A lysine on one of the helices of Death-on-curing protein sits where the starting nanobody's CDR3 loop meets it three ways at once: through a backbone hydrogen bond, an aromatic ring and a salt bridge. That protein is our target. Every structure and verdict here comes from a computed interface, and none has been checked by experiment.

The target sequence: MDEPAIQGRPYVNPPLQAVLDLHGELLAEHGGAPGIRDPGALEASLARPYQLIAYGDERLTIFDLGAAVCASVCRNHPFVDGNKRAAFVALGLVLGLNGFELDAAEREAADIILAFAAGTLTEEALRDWVANHAFDIG

The starting nanobody: EVQLVESGGGLVQPGRSLTLSCAASGFTFSDYLAGWYRQAPGKQRELVAAIVNGLTSYADSVKGRFTISRDNAKNSIYLQMNSLRPEDTALYYCAAMSYQSDKDEYWGQGTQVTVSS

Backbone model:
């Protein structure tokens, strides 16, 4: 099986356990009911990058993958609570494991993800926001 | 007790205007995405307009005709609906949603808007 790759580099997907651990930390810090409502939905959301890489063209970027995972977590609601916060964590992990970091105020990121979850932003607009606020740390 | 109460709906002729109001109690709108959604018979509920922090967003079908606004002193949002069309006929809901908690999603009972000659 070929290693997944994006833009000529190996792609590193967030481990499921890392998302679970960070979600738990966010709940401990900011409140909310614990638990996974639908573990299959979480697994499916984290699998989105592999699906996109398998069918994607040369224009696919890390920002597309990060936005797609963020969007999937918002849509699929895998946790009992804190799904928007978990979506942000998953976005950050996709970027960080693949050499990028967001440079945006926390309030701005929260507003963008909330707007997406409410249906006022498209996934493409979310990806563009990510691309405009991410920087290469490598 | 958290409550969202819509008002201002009614029967109007095409081309006329209505203003919908939504007053919130039990929480403060300014920390939430606040918006108007509508559901016509046999259709899925759809976004009409929303406001979060200073950003407004509109469905393509209402751009240029509808305007959302917020009055923090009255803890209320409004939807000014101009140039109404028969396809705007729907039950209009006020909603508020928080970033932090999925359980902080509040909906009003809705106000009916009917556009008919």
């Amino acid at each position: 099986m070929d290693e997944p790759a994006i833009q000529g580099r190996p792609y590193v997907n967030p481990p499921l356990q890392a998302v679970l651990d960070l979600h738990g930390e966010l709940l401990a810090e900011h409140g909310g009911a614990p638990g996974i409502r639908d573990p299959g939905a979480l697994e499916a959301s984290l699998a989105r990058p592999y699906q996109l890489i398998a069918y994607g063209d040369e224009r696919l970027t890390i920002f597309d993958l990060g936005a797609a995972v963020c969007a999937s977590v918002c849509r699929n609601h895998p946790f009992v609570d804190g799904n928007k916060r978990a979506a942000f964590v998953a976005l950050g992990l996709v970027l960080g494991l693949n050499g990028f970091e967001l440079d945006a105020a926390e309030r701005e990121a929260a507003d963008i993800i909330l707007a997406f979850a409410a249906g006022t932003l498209t996934e493409e607009a979310l990806r563009d926001w990510v691309a405009n606020h991410a920087f290469d740390i490598g | 007790e958290v409550q969202l109460v819509e008002s201002g709906g009614g029967l109007v002729q095409p081309g006329r205007s209505l203003t919908l109001s939504c007053a919130a109690s039990g929480f403060t709108f300014s920390d939430y995405l606040a918006g108007w959604y509508r559901q016509a018979p046999g259709k899925q509920r759809e976004l009409v307009a929303a406001i979060v922090n200073g950003l407004t967003s509109y469905a393509d079908s209402v751009k240029g005709r509808f305007t959302i606004s917020r009055d923090n002193a009255k803890n209320s949002i409004y939807l000014q609906m101009n140039s109404l069309r028969p396809e705007d006929t729907a039950l209009y809901y006020c909603a508020a949603m928080s970033y932090q908690s999925d359980k902080d999603e509040y909906w009003g009972q809705g106000t009916q808007v009917t556009v008919s000659s």

Numbering runs sequentially along each chain and follows no antibody scheme. The lysine is target K84, met by binder S98, Y99 and D102. Each design adds substitutions to the working design, meaning the best one so far.

Q: In the computational model, do S57G and K103L tighten or loosen the complex?

A: They tighten the modelled complex. In CDR2, glycine gives up serine's hydrogen bond to the backbone of target T120. In CDR3, K103 only grazes target A33, V80 and D81, whereas leucine settles against D81. Binder L47 also gains target G119, while binder L33 loses A115. Better packing may outweigh the lost bond, though neither substitution is tested alone. Both enter the working design.

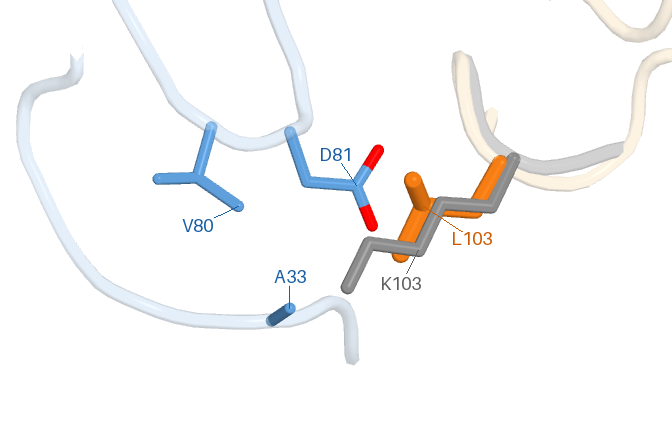
K103L beside target A33, V80 and D81, with the old side chain gray, the new one orange and target residues blue. Only one of the repeated predictions is pictured each time, with dashes for its possible hydrogen bonds; the description keeps to bonds found in a majority of the models.

Q: Any binding benefit from S30H, Y99P and D102A?

A: None. They are a large predicted liability, with no reliable placement for the binder. Binder S30 only brushes target R107, but Y99 lies against target K84, R85, A110 and I113, and D102 hydrogen-bonds along target D81 to N83 and pairs with K84. Losing both ring and carboxylate probably strips CDR3 of its anchors.

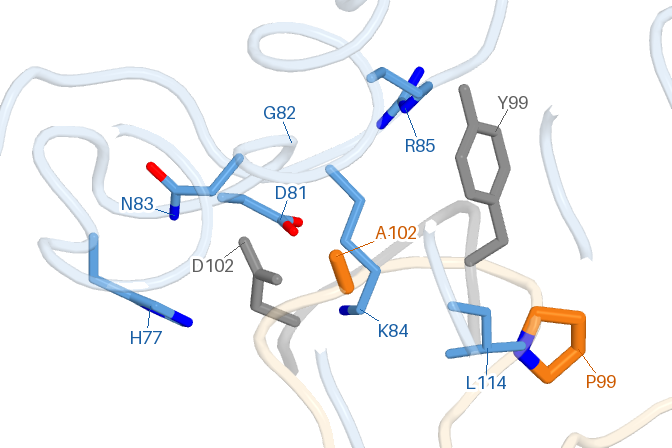
D102A and Y99P laid onto the earlier pose, near target H77, D81 to R85 and L114.

Q: Suppose M97L and Q100Y were present. Would the nanobody become a poorer binder?

A: No, it is predicted to be about as good as before. Tyrosine keeps the backbone hydrogen bond to target R85 and trades glutamine's side-chain bond for packing against target H30 and R85. Leucine makes less contact with target A118 than methionine does. Gains and losses may cancel, and neither substitution is kept.

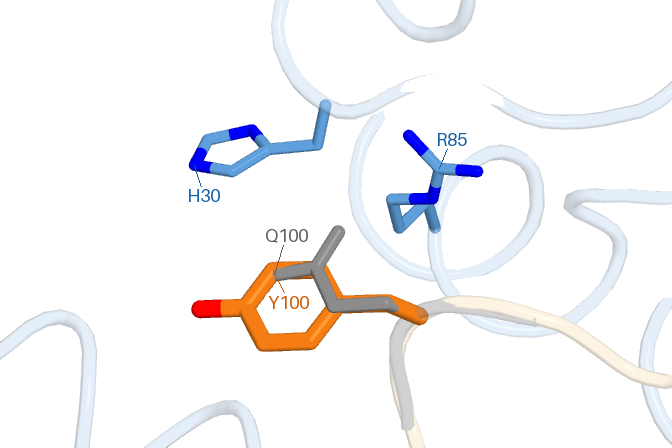
Q100Y beside target H30 and R85.

Q: Could you tell me whether S30N and L33I make this a weaker binder?

A: Yes, a weaker one in the prediction. Asparagine loses serine's faint touch on target R107, while isoleucine keeps leucine's contacts with target L114 and A118 and adds A115. These small CDR1 differences don't explain the decline.

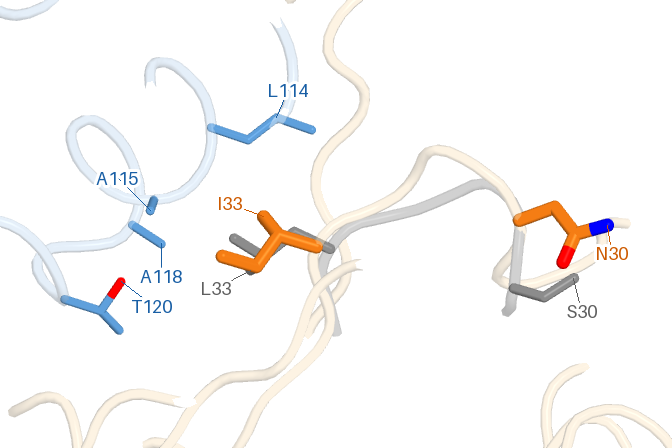
L33I and S30N, with target L114, A115, A118 and T120.

Q: Up, down, or flat: binding after L33H, L55R and G57M?

A: Predicted binding goes far down, and the model cannot settle on a complex. Histidine puts a polar ring where L33 meets the hydrophobic target L114 and A118. Binder positions 55 and 57, which only skim target D111 and T120 respectively, both grow. Either the polarity or the bulk could be responsible.

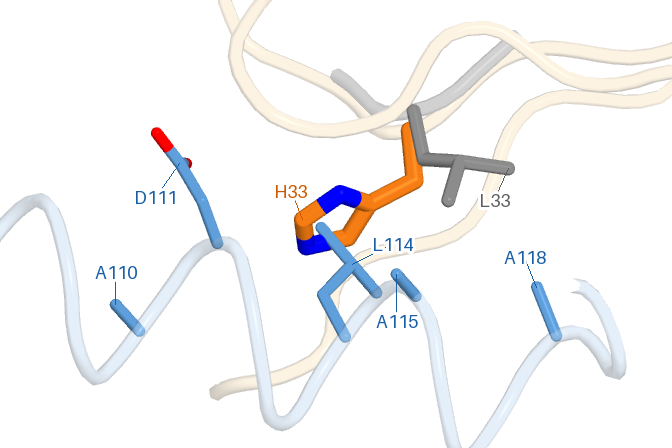
L33H laid onto the earlier pose, near target L114, A115 and A118.

Q: In the model, do N53D and Y99H tighten or loosen the complex?

A: They loosen the modelled complex greatly, leaving its geometry uncertain. N53 hydrogen-bonds to target D111, so aspartate would bring two negative charges together. Histidine also offers a smaller, more polar ring than tyrosine to target A110 and I113. Both plausibly contribute.

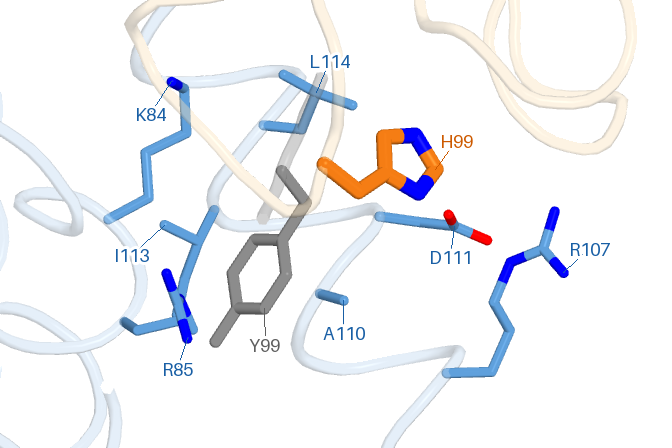
Y99H laid onto the earlier pose, among target K84, R85, A110 and I113.

Q: Any binding benefit from L33I, V52K and Y99L?

A: None, and the predicted cost is large, with no dependable binding arrangement. V52 rests against target D111, so lysine might look like a natural charge partner, but it does not rescue this combination. Leucine at 99 is hydrophobic yet lacks the flat face that tyrosine presents to target K84 and R85. L33I, facing target L114 and A118, has now appeared in two setbacks, though never alone.

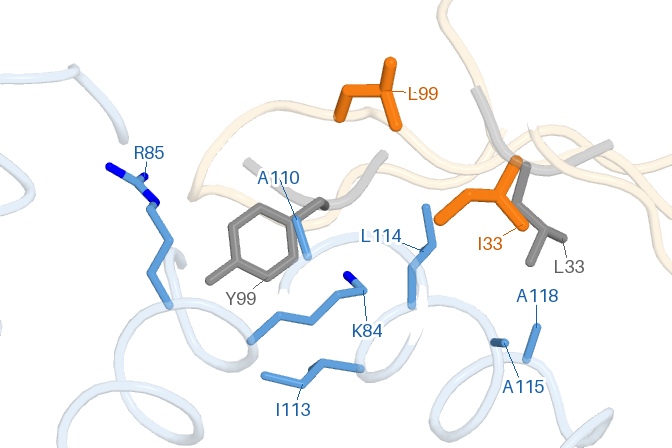
Y99L and L33I laid onto the earlier pose, with target K84, R85, I113, L114 and A118.

Q: Suppose Y99D, Q100Y and S101K were present. Would binding be poorer?

A: Yes, it is expected to be much poorer, and the binder's position becomes unclear. Q100Y is tolerated in an earlier design, so suspicion falls on the others. Aspartate puts a small charged group where a ring covers target A110 and I113, and lysine removes the serine hydroxyl that bonds to target D81.

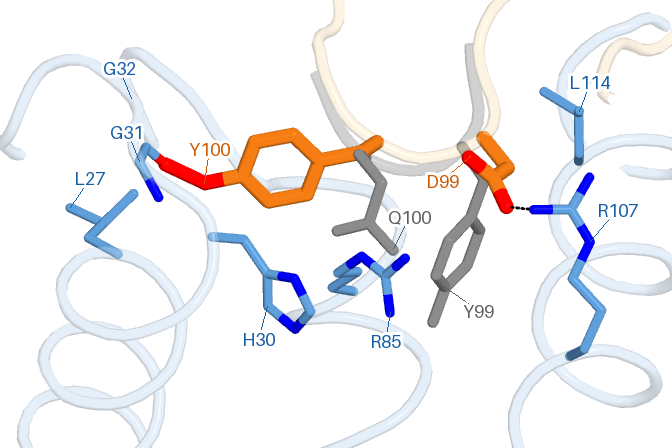
Y99D and Q100Y, with target H30, R85, R107 and L114.

Q: I wonder, do N53E and S98W make the nanobody a weaker binder?

A: Yes, a far weaker one by computation. Glutamate still touches target D111, but asparagine's hydrogen bond is gone and an acid now faces an acid. Tryptophan preserves position 98's backbone bond to target K84. The contacts point toward N53E, although tryptophan's bulk may also strain the loop.

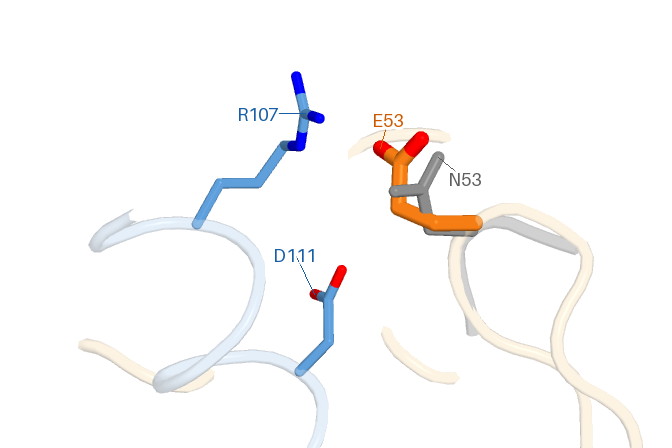
N53E beside target R107 and D111.

Q: Up, down, or flat: binding after A34G and Q100Y?

A: Up, in the prediction. Tyrosine again replaces glutamine's side-chain bond with a ring against target H30 and R85, retaining the backbone bond. Aromatic rings generally pair well with the flat groups of histidine and arginine. Binder position 34 makes no lasting target contact before or after, and binder M97 eases away from target A118. Since Q100Y brings no net gain alongside M97L, its companion seems to matter, perhaps through loop positioning. A34G and Q100Y both join the working design.

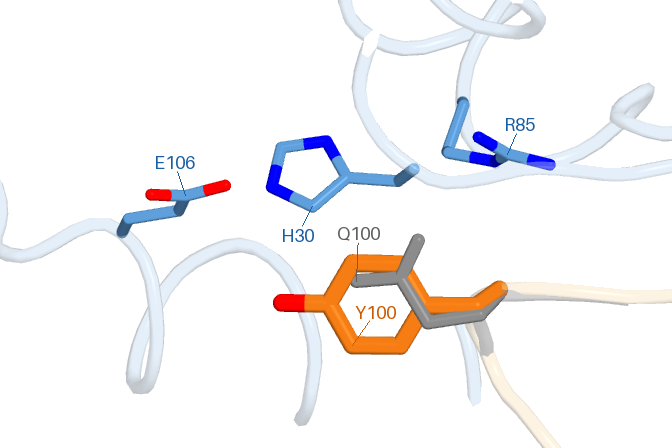
Q100Y with target H30, R85 and E106.

Q: Do N53V, Y100R and D102T tighten or loosen the modelled complex?

A: They loosen it severely, and the prediction offers no trustworthy structure. Valine cannot make asparagine's hydrogen bond to target D111. Arginine would set a positive charge beside target R85, where the ring lies, and threonine cannot supply aspartate's salt bridge to target K84. Any of these could hurt.

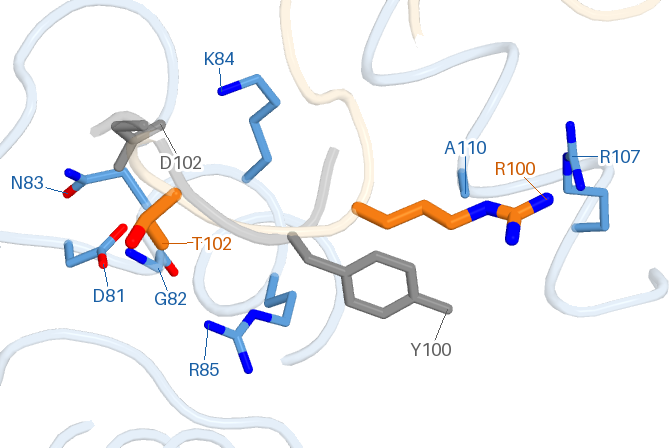
D102T and Y100R laid onto the earlier pose, near target D81 to R85.

Q: Any binding benefit from D102H and L103H?

A: None. The pair is a major liability in the model, and the binder shifts on the target. H102 leaves aspartate's polar network around target N83 and K84 to lie against target G31 and G32. H103 hydrogen-bonds to target D81 in place of leucine's packing. New contacts form with target A110 and A118, but binder N53 and S98 lose their bonds to D111 and K84. This suggests that D102 helps hold the whole interface in register.

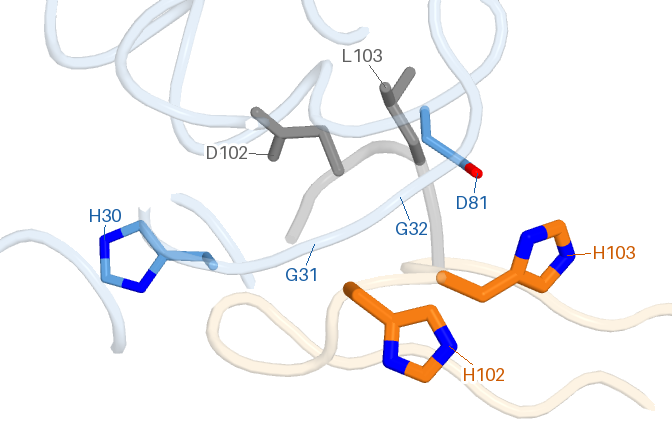
D102H and L103H, with the old binder laid onto the new pose, near target H30, G31, G32 and D81.

Q: Suppose the nanobody carried N53L, G57A and Y100S. Would it be a poorer binder?

A: Yes, a much poorer one in the prediction, with no convincing fit. Leucine resembles asparagine in size but cannot hydrogen-bond to target D111, and serine is too small to replace the ring against target H30 and R85. Those losses seem likelier causes than an extra methyl group near target T120.

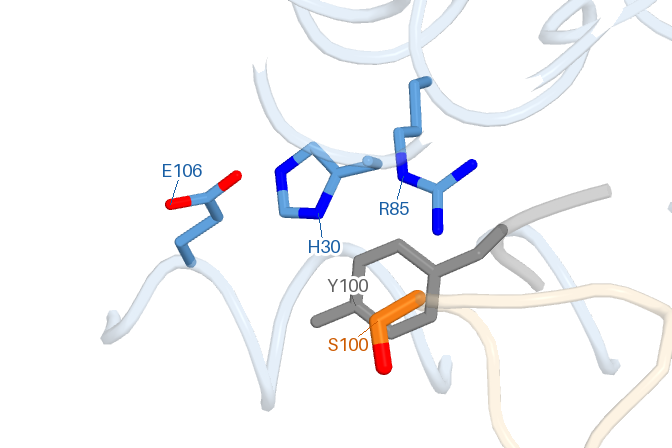
Y100S with target H30, R85 and E106.

Q: Might you tell me if Y32R, M97L and Y99W make this a weaker binder?

A: Not weaker; it is predicted to be stronger, in fact. Tryptophan keeps tyrosine's contacts, extends to target F88 and L114, and hydrogen-bonds to target E106. Its broad ring and NH group appear well suited to a hydrophobic patch with an acid at its edge. L97 rests on target A118, which methionine now only grazes, while binder position 32 stays off the target. Elsewhere, the backbone of binder D31 bonds to target R107, and binder E105 forms a salt bridge with target K84. Tryptophan shows the most visible gains, but credit belongs to the set, and all three enter the working design.

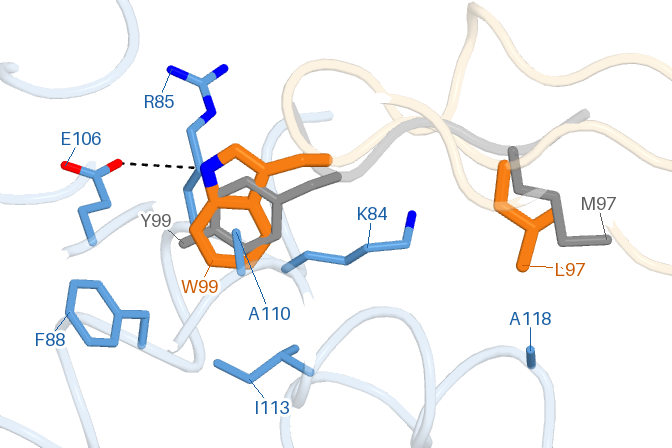
Y99W and M97L among target K84, R85, F88, E106, A110, I113 and A118.

Q: Up, down, or flat: binding after A50L, N53E and S98V?

A: Sharply down in the model, which finds no secure orientation. N53E again swaps a hydrogen-bonding amide for an acid beside target D111. Leucine may crowd the spot where A50 lightly touches target A118 and T120, and branched valine may disturb the backbone that bonds to target K84.

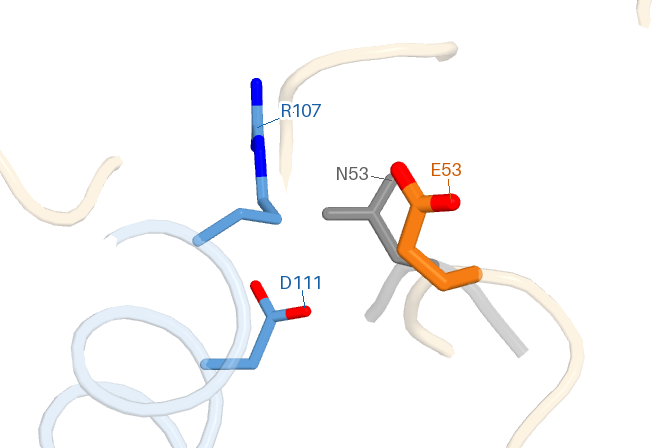
N53E near target R107 and D111.

Q: Do W99L and Y100H tighten or loosen the computed complex?

A: They loosen it drastically, and no well-defined complex is predicted. Leucine has neither tryptophan's breadth nor its hydrogen-bond donor for target E106, and histidine offers target H30 and R85 less surface than tyrosine does. The result fits a preference for large aromatic side chains here.

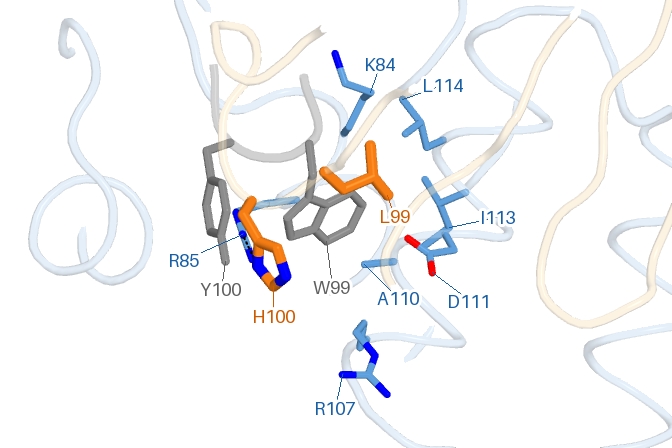
W99L and Y100H, with target K84, R85, A110, I113 and L114.

Q: Any binding benefit from T56I, L103I and E105D?

A: None. Together they are a predicted liability. Binder position 56 stays clear of the target, and isoleucine at 103 meets target D81 as leucine does. Aspartate at 105, one carbon shorter than glutamate, loses the salt bridge to target K84, probably for lack of reach. Binder D31 and D102 also lose hydrogen bonds to target R107 and H77 respectively, although binder L55 gains contact with target I112.

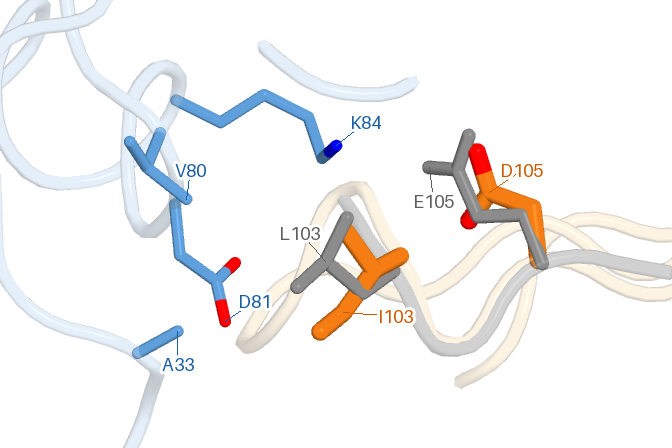
L103I and E105D near target A33, V80, D81 and K84.

Q: Suppose A50V and Y100F were present. Would the nanobody bind more poorly?

A: Yes, far more poorly according to the model. Phenylalanine keeps tyrosine's contacts with target H30 and R85, and valine presses on target T120, which alanine only brushes. Farther away, binder D31 loses its bond to target R107, and binder N53 no longer nestles against target D111. The added bulk or the missing hydroxyl may nudge the binder, but the contacts don't account for so large a drop.

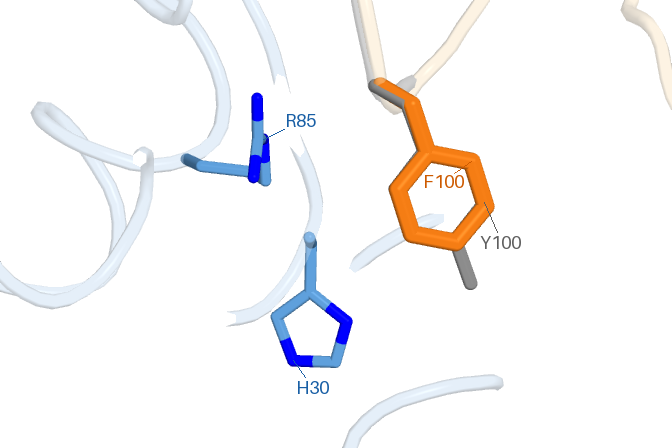
Y100F beside target H30 and R85.

The best design overall carries Y32R, A34G, S57G, M97L, Y99W, Q100Y and K103L. It is predicted to bind far better than the starting nanobody, and its interface is modelled with confidence.

Its sequence: EVQLVESGGGLVQPGRSLTLSCAASGFTFSDRLGGWYRQAPGKQRELVAAIVNGLTGYADSVKGRFTISRDNAKNSIYLQMNSLRPEDTALYYCAALSWYSDLDEYWGQGTQVTVSS

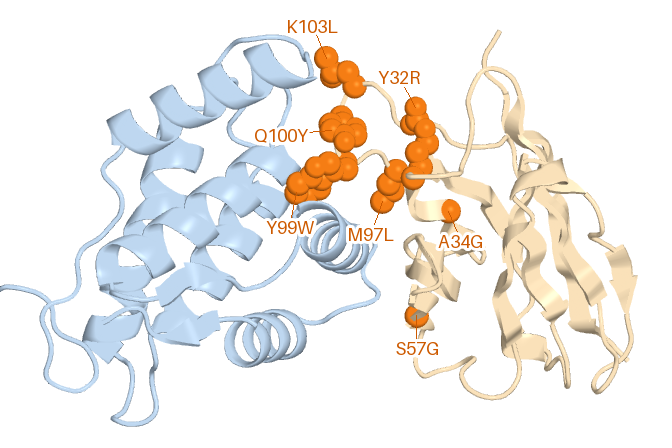
The whole final complex, with the target pale blue, the binder pale orange and side chains that differ from the start as orange spheres.

For this target, the predictions favor a CDR3 that combines large rings with well-placed acids. Tryptophan at binder 99 covers the patch around target K84, R85, F88 and I113 and bonds to E106, while tyrosine at 100 lies against target H30 and R85. Aspartate at 102 ties into target H77 and D81 to K84 despite the like charge of D81, and glutamate at 105 has the length to reach K84. Around them, binder S98 bonds to target K84 through its backbone, and binder S101 and L103 meet target D81.

Outside CDR3, the predictions favor a neutral hydrogen-bonding asparagine at binder 53 opposite target D111, leucine at 33 against target L114 and A118, and small residues at 50 and 57. Framework Y37 and L47, never varied, meet target A118 to T120.

Designs fare worse in the model when they shrink the ring at binder 99 or 100, replace D102, shorten E105, put an acid or a purely hydrophobic side chain at 53, or enlarge position 50. Every design changes several residues at once, so these preferences are inferred from combinations, and they are best supported at 53, 99 and 102, where several different substitutions point the same way.